Mutating a nanobody against a minor capsid protein from Bacilli

The target, a minor capsid protein from Bacilli or possibly one domain of it: MDLWERLSDSIDSIQGLPMPCSMGFLDGEDTLCVYSMPGSRTVEEYFDGTKEREMLYEVGFNTKDQEKANKTLWLISNHLDELSTLNSEDESFVFLGIEISETPFVSEQDVQGISTYLLGIKITIHQFKN

The starting nanobody, numbered sequentially rather than by an antibody scheme: QVQLVESGGGLVQTGDSLRLSCAASGRTSSLYAMGWFRQAPGKERELVAAIMASNDEIYYADFAKGRFTISRDNAKNMLYLRMSSLKPEDTAVYYCAALTKPGTLRRLEKNAYWGQGTQVTVSS

Co-folded model of the target and the binder:
């Protein structure tokens, strides 16, 4: 299922991002990425094996520049909040909707002054049987 | 509280296939993800592939897409990495990892259990 990849590409398409938003795990300074979160659930299952699912993701931004991080995550939040379509490239899912589950916030700061900024995302889909 | 033991590394030729195995034991029920990392001499450790524990979503690094396959056997507590079309640049120590927190923001080593590593060497 290519939902995570399509979400990353949608975010990376935003004009005015200070850096690419990559799919994967954060590590280090000045990293912007989107990753899967625990707590995804099946809301409904149909006879053909299609599942209606709520999929959880988070955008993380590690940086010392608080103003840049806040502006960037609000750009992403506004883009996603207006998103009406998100098309699978391998026909593995149909997009039903997206909502911001957690608006931009600072999670932590390390001893080197790097702050972690987070944005929570929930996507509802129909996922097709493989 | 999680112990990881890798096996299956070795010396192979360019174009060969190899399957790495990782036996997991201990408290595995609350993990965020399991994955494979690699570290070549003089380079930083890098993520190869991961499977999310709660929803089985799979991540592949760009260099692994189409060549490597991650899988797991929950009944045996085993994680696998099948590597095909191997190249000299795939030469590295491969580590199994059990990740305990989502996102793995900073301090990856503090938020993961690691195996001892298994050497893979790909000759031309």
């Amino acid at each position: 299922m290519d939902l995570w990849e399509r979400l990353s590409d949608s975010i990376d398409s935003i004009q005015g991002l200070p850096m690419p938003c990559s799919m994967g795990f954060l590590d280090g300074e000045d990293t912007l990425c989107v990753y899967s979160m625990p707590g995804s659930r099946t809301v409904e299952e149909y006879f053909d094996g299609t599942k209606e699912r709520e999929m959880l993701y988070e955008v993380g931004f590690n940086t010392k520049d608080q103003e840049k991080a806040n502006k960037t995550l609000w750009l992403i939040s506004n883009h996603l909040d207006e998103l009406s379509t998100l098309n699978s490239e391998d026909e593995s899912f149909v997009f039903l909707g997206i909502e911001i589950s957690e608006t931009p916030f600072v999670s932590e700061q390390d001893v080197q002054g790097i702050s972690t900024y987070l944005l929570g995302i929930k996507i509802t889909i129909h996922q097709f049987k493989n | 509280q999680v112990q990881l033991v890798e096996s299956g590394g070795g010396l192979v030729q360019t174009g060969d296939s190899l399957r790495l195995s990782c036996a997991a034991s201990g408290r595995t029920s609350s993990l965020y993800a399991m994955g494979w990392f690699r570290q070549a001499p003089g380079k930083e450790r890098e993520l190869v592939a991961a499977i999310m524990a709660s929803n089985d979503e799979i991540y592949y690094a760009d260099f692994a897409k189409g060549r490597f396959t991650i899988s797991r056997d929950n009944a045996k507590n085993m994680l696998y990495l099948r590597m095909s079309s191997l190249k000299p640049e795939d030469t590295a120590v491969y580590y199994c990892a059990a990740l305990t927190k989502p996102g793995t923001l900073r301090r990856l080593e503090k938020n993961a259990y690691w195996g001892q590593g298994t050497q893979v060497t790909v000759s031309s």

The site took in the target's loop from Met23 to Asp27, a strand running through Ser36 into a loop at Pro38, the strand residues Met55 and Tyr57, and the helical Trp4. The nanobody met it with all three CDRs and some framework. All structures and outcomes here were predicted, and none was checked by experiment.

The first step paired I58T with T104F, which undermined the predicted interaction. The binder's Ile58, in CDR2, had made no steady contact, while Thr104 in CDR3 had rested on target Phe25. The variant could not be placed reliably, and neither mutation could be blamed separately.

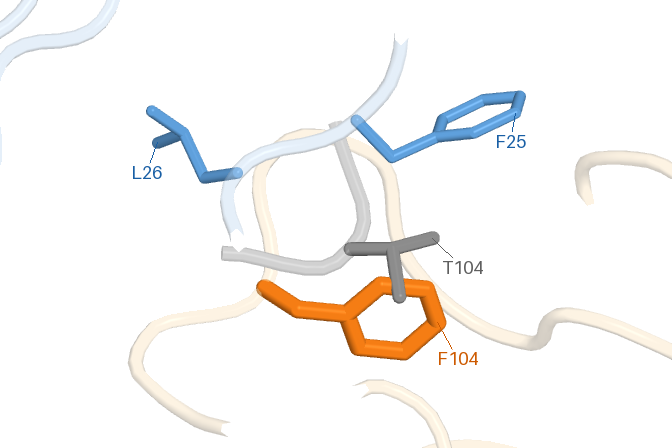
T104F beside target Phe25 and Leu26, with the old side chain gray, the new one orange and target residues blue. Dashes in these pictures mark polar contacts in a single prediction; the description keeps to bonds found in a majority of the models.

Relative to the starting design, G103F made the modelled interaction neither stronger nor weaker. This CDR3 glycine had formed a main-chain hydrogen bond with target Leu26, whereas phenylalanine lay against target Leu26, Tyr35, Thr116 and Leu118. The new packing may simply have paid for the lost bond, and glycine was kept.

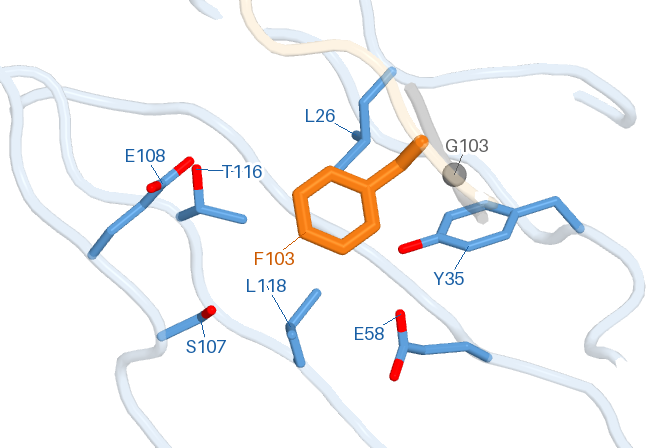
G103F among target residues including Leu26, Tyr35, Thr116 and Leu118.

For the Y32F variant, predicted binding strength shrank. In CDR1, Tyr32 had set its ring against target Phe25 and Pro38 and hydrogen-bonded to the backbone of target Ser36. The variant's pose was uncertain, but phenylalanine lacks only the hydroxyl, which suggested that this bond mattered.

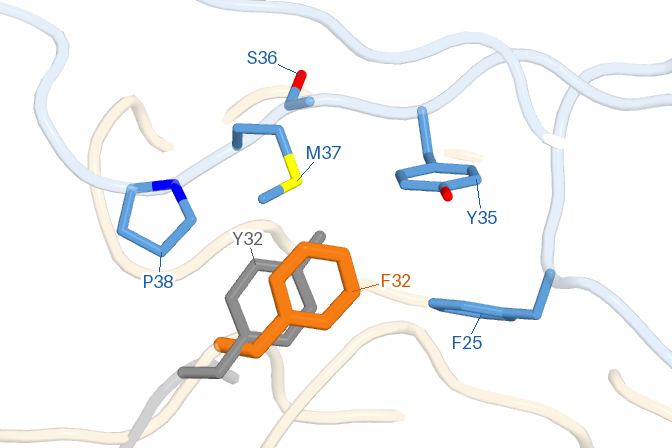
Y32F with target Phe25, Ser36 and Pro38.

The L99Y variant probably bound far less strongly, according to the prediction. Leu99 in CDR3 had only grazed target Phe25, and tyrosine gave no dependable pose, so the contacts did not explain a loss this large.

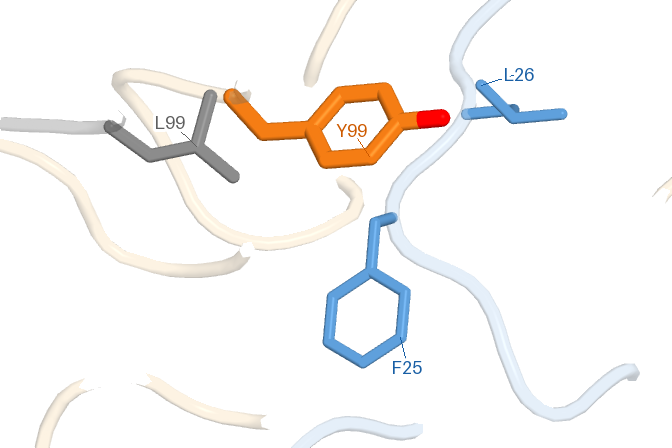
L99Y near target Phe25 and Leu26.

With L99G instead, the binder was expected to fall far short of the starting design. It too lacked a reliable pose. Since both enlarging and removing the side chain were costly, leucine may have been the size needed to support CDR3, despite its marginal contact with target Phe25.

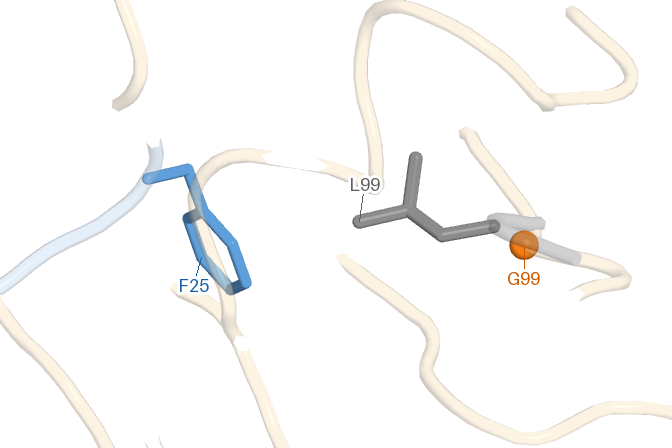
L99G, laid onto the earlier design's pose, beside target Phe25.

Y32R severely undermined the computed interaction. Arginine can donate hydrogen bonds, as the binder's tyrosine had to target Ser36, but a flexible, charged chain was presumably a poor substitute for a ring against target Phe25 and Pro38. Its own contacts remained unresolved.

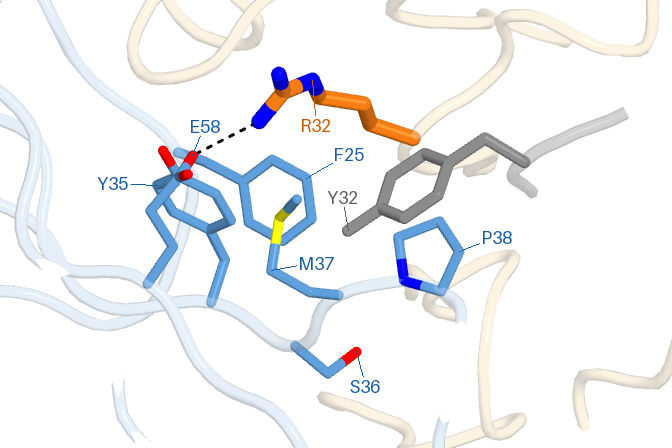
Y32R with target Phe25, Glu58 and the stretch from Tyr35 to Pro38.

Compared with the starting design, M52W made the predicted interaction weaker. Met52 in CDR2 had nestled against target Trp4, Phe25 and Ser36. No trustworthy pose emerged, though a rigid indole may have been too bulky where methionine could bend to fit.

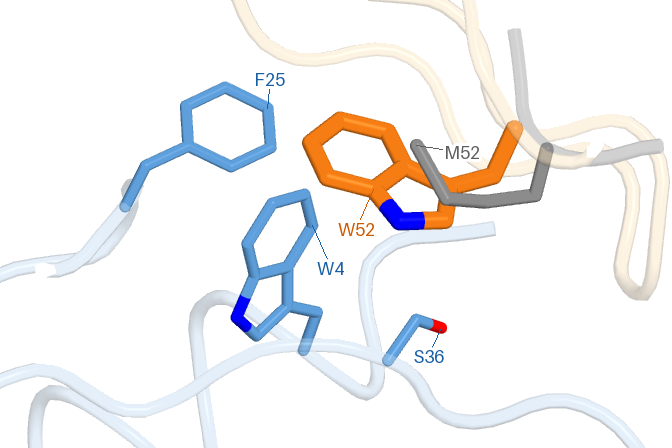
M52W beside target Trp4, Phe25 and Ser36.

For the variant combining E57F and L105V, modelled binding strength shrank sharply. Glu57 in CDR2 had hydrogen-bonded to target Ser36 and Tyr57 and leaned on target Met55, while Leu105 in CDR3 had covered target Leu26 and Thr116. Phenylalanine cannot make those bonds and valine has less reach, so either could have contributed, and there was no firm pose to consult.

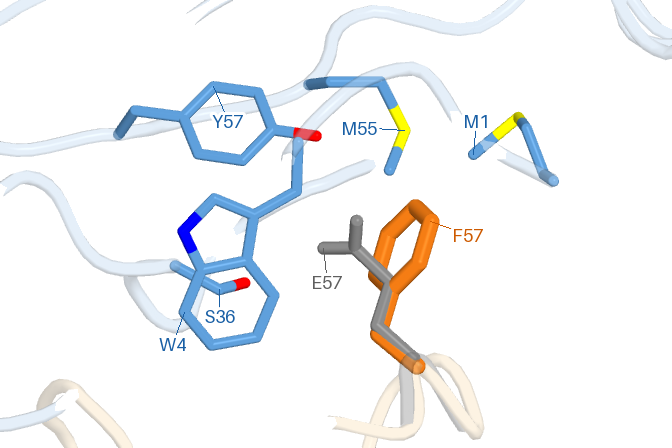
E57F, laid onto the earlier design's pose, with target Ser36, Met55 and Tyr57.

The Y59R variant was predicted to bind much less strongly. Tyr59 in CDR2 had lain across target Trp4, Met23 and Gly24. Arginine could not be positioned with confidence, but this largely nonpolar patch plausibly suited a ring better than a charge.

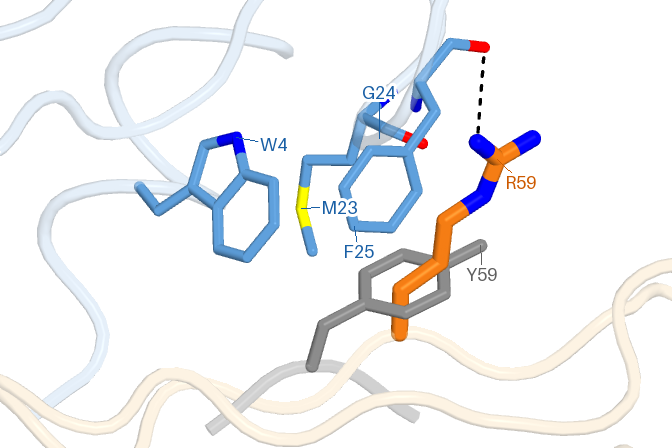
Y59R beside target Trp4, Met23, Gly24 and Phe25.

With M52Q included, the binder was expected to underperform the starting design badly, and its pose was undefined. Glutamine is close to methionine in length but polar. Together with the tryptophan result, this suggested that the space by target Trp4 and Phe25 called for both modest size and hydrophobicity.

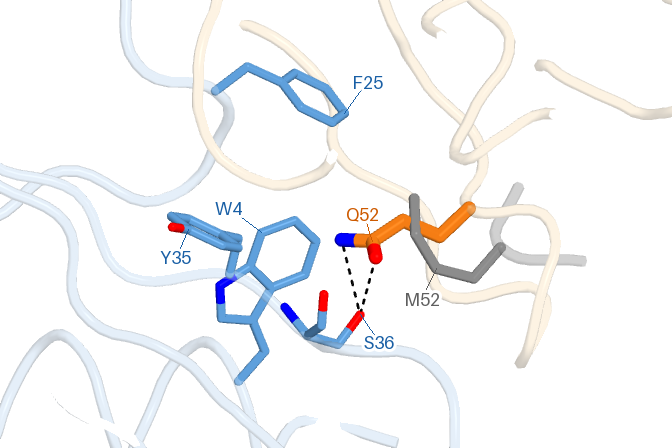
M52Q with target Trp4, Phe25, Tyr35 and Ser36.

Due to S54D, the predicted interaction was reinforced. Ser54 in CDR2 had merely brushed target Met37, Pro38 and Gly39. Aspartate settled against Pro38 and hydrogen-bonded to the target's backbone at Gly39 and Ser40, as well as to the Ser40 side chain. A carboxylate is a good acceptor for a loop's exposed amides and hydroxyls, which likely explained the gain. This became the best design so far, and Asp54 was carried forward.

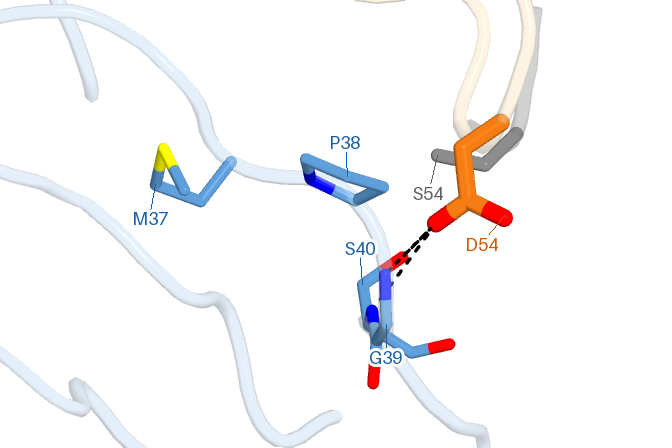
S54D at target Met37, Pro38, Gly39 and Ser40.

Relative to that design, R107D made the modelled interaction far weaker. Arg107 in CDR3 had only skimmed target Asp27, and the variant had no credible pose. Reversing the charge near that carboxylate may have caused repulsion, which does not require close contact.

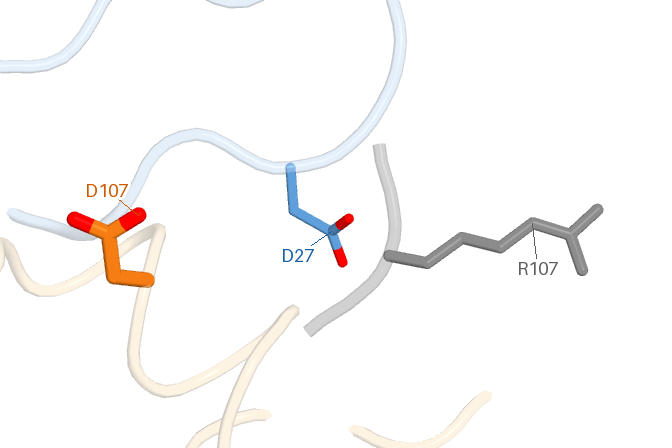
R107D, laid onto the earlier design's pose, near target Asp27.

For the T104N variant, computed binding strength grew. In the best design so far, the binder's Thr104 had made only glancing contact with target Leu26, Asp27 and Asn62. Asparagine packed against Leu26, and the neighboring binder Gly103 regained the main-chain hydrogen bond to Leu26 seen at the start, although binder Ala50 lost its contact with target Phe25. A small polar residue may have helped CDR3 seat itself along this loop. The mutation was kept.

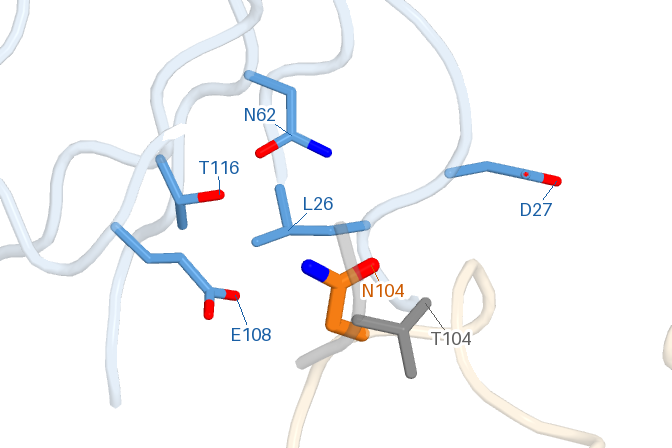
T104N with target residues including Leu26, Asp27 and Asn62.

The D54W variant probably bound far less strongly than the best design so far, going by the model. Tryptophan could not accept hydrogen bonds from target Gly39 and Ser40 as the binder's aspartate had, and its placement was unclear. The result fitted a preference for a compact acceptor, and Asp54 stayed.

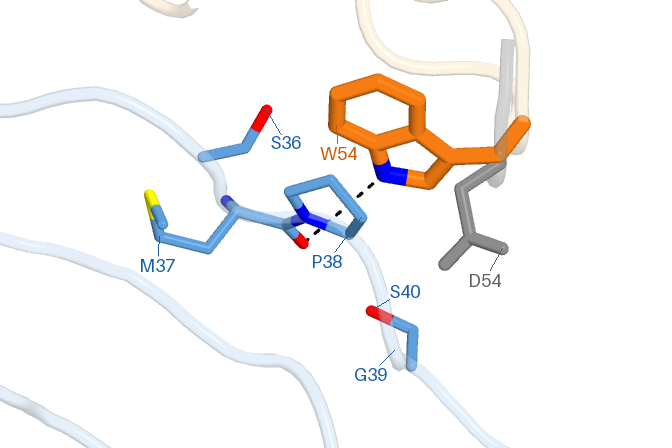
D54W beside the target stretch from Ser36 to Ser40.

Carrying Y32L, the binder was expected to trail the best design so far by a wide margin. No convincing pose was found. Leucine is hydrophobic but offered neither a flat ring for target Phe25 and Pro38 nor a hydroxyl for target Ser36, so hydrophobicity alone seemed insufficient.

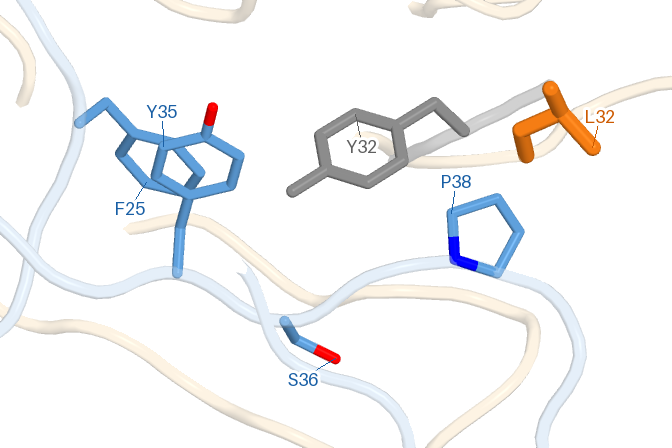
Y32L, laid onto the earlier design's pose, with target Phe25, Tyr35, Ser36 and Pro38.

The next step combined Y59F and K110E, and the predicted interaction was reinforced. The binder's Phe59 covered target Trp4, Met23, Gly24 and Phe25, just as tyrosine had by this stage, so the hydroxyl looked dispensable. Position 110 in CDR3 had no steady target contact before or after, and binder Glu57 lost its hydrogen bond to target Ser36. These contacts did not account for the gain, and neither mutation could take the credit alone. Both were carried forward.

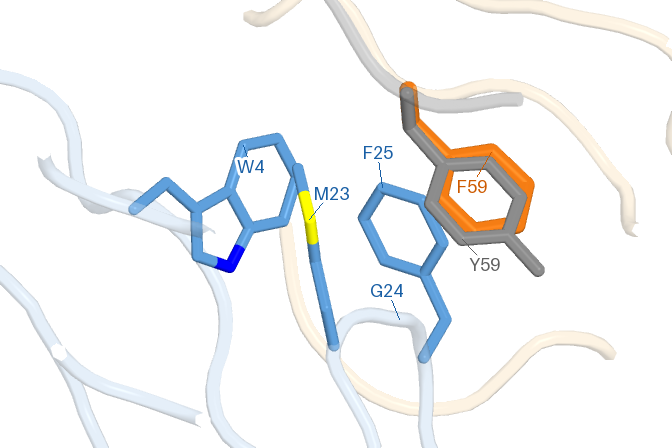
Y59F beside target Trp4, Met23, Gly24 and Phe25.

Against this new best design, Y32G with P102G made the computed interaction much weaker. The pair stripped away the binder's Tyr32 side chain and the CDR3 proline that had rested on target Tyr35, Met37 and Pro38, leaving no reliable pose. Lost packing and looser loops were both plausible causes, but the proline's share could not be isolated.

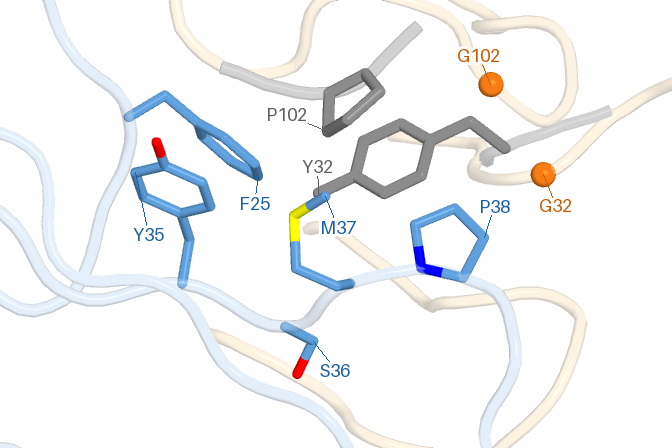
Y32G and P102G with target Phe25 and the stretch from Tyr35 to Pro38.

For the L108M variant, predicted binding strength grew, and the mutation was kept. Both side chains at this CDR3 position pressed against target Phe25, while binder Asn104 lost its packing on target Leu26. The more flexible methionine may have fitted the ring better, although the contacts gave no clear reason.

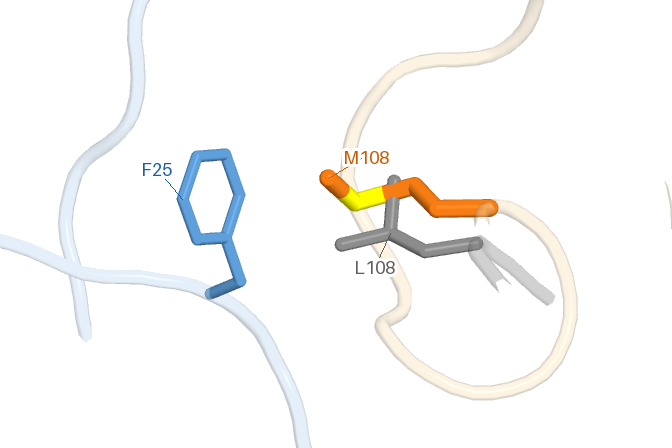
L108M beside target Phe25.

The best design overall carried S54D, Y59F, T104N, L108M and K110E, and was predicted to bind far better than the start, with a confidently modelled interface: QVQLVESGGGLVQTGDSLRLSCAASGRTSSLYAMGWFRQAPGKERELVAAIMADNDEIFYADFAKGRFTISRDNAKNMLYLRMSSLKPEDTAVYYCAALTKPGNLRRMEENAYWGQGTQVTVSS

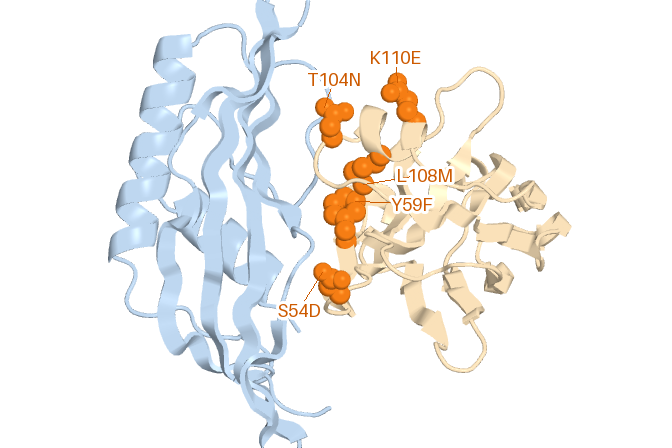
The whole final complex, with the target pale blue, the binder pale orange and the side chains that differ from the start as orange spheres.

Taken together, the predictions favored a binder that gathered nonpolar side chains around target Phe25 and Trp4. In the final model, binder Tyr32, Leu47, Phe59, Leu105 and Met108 met Phe25, while binder Met52, Glu57 and Phe59 met Trp4. The preferred residues were tyrosine at 32, with both ring and hydroxyl, a slender hydrophobic chain at 52, an aromatic ring at 59 and methionine at 108.

Around that core they favored compact polar residues, with aspartate at 54 facing the target's Gly39 loop and asparagine at 104. Binder Asn55 and Glu57 hydrogen-bonded to target Ser36 and Tyr57 respectively, and the main chain of binder Gly103 and Leu105 paired with that of target Leu26. Arginine was preferred to aspartate at 107, where it ended up in a salt bridge with target Glu108. The models argued against replacing Tyr32, putting bulk or polarity at 52, a large ring at 54 or a positive charge at 59, reversing the charge at 107, and resizing Leu99, however lightly it touched the target.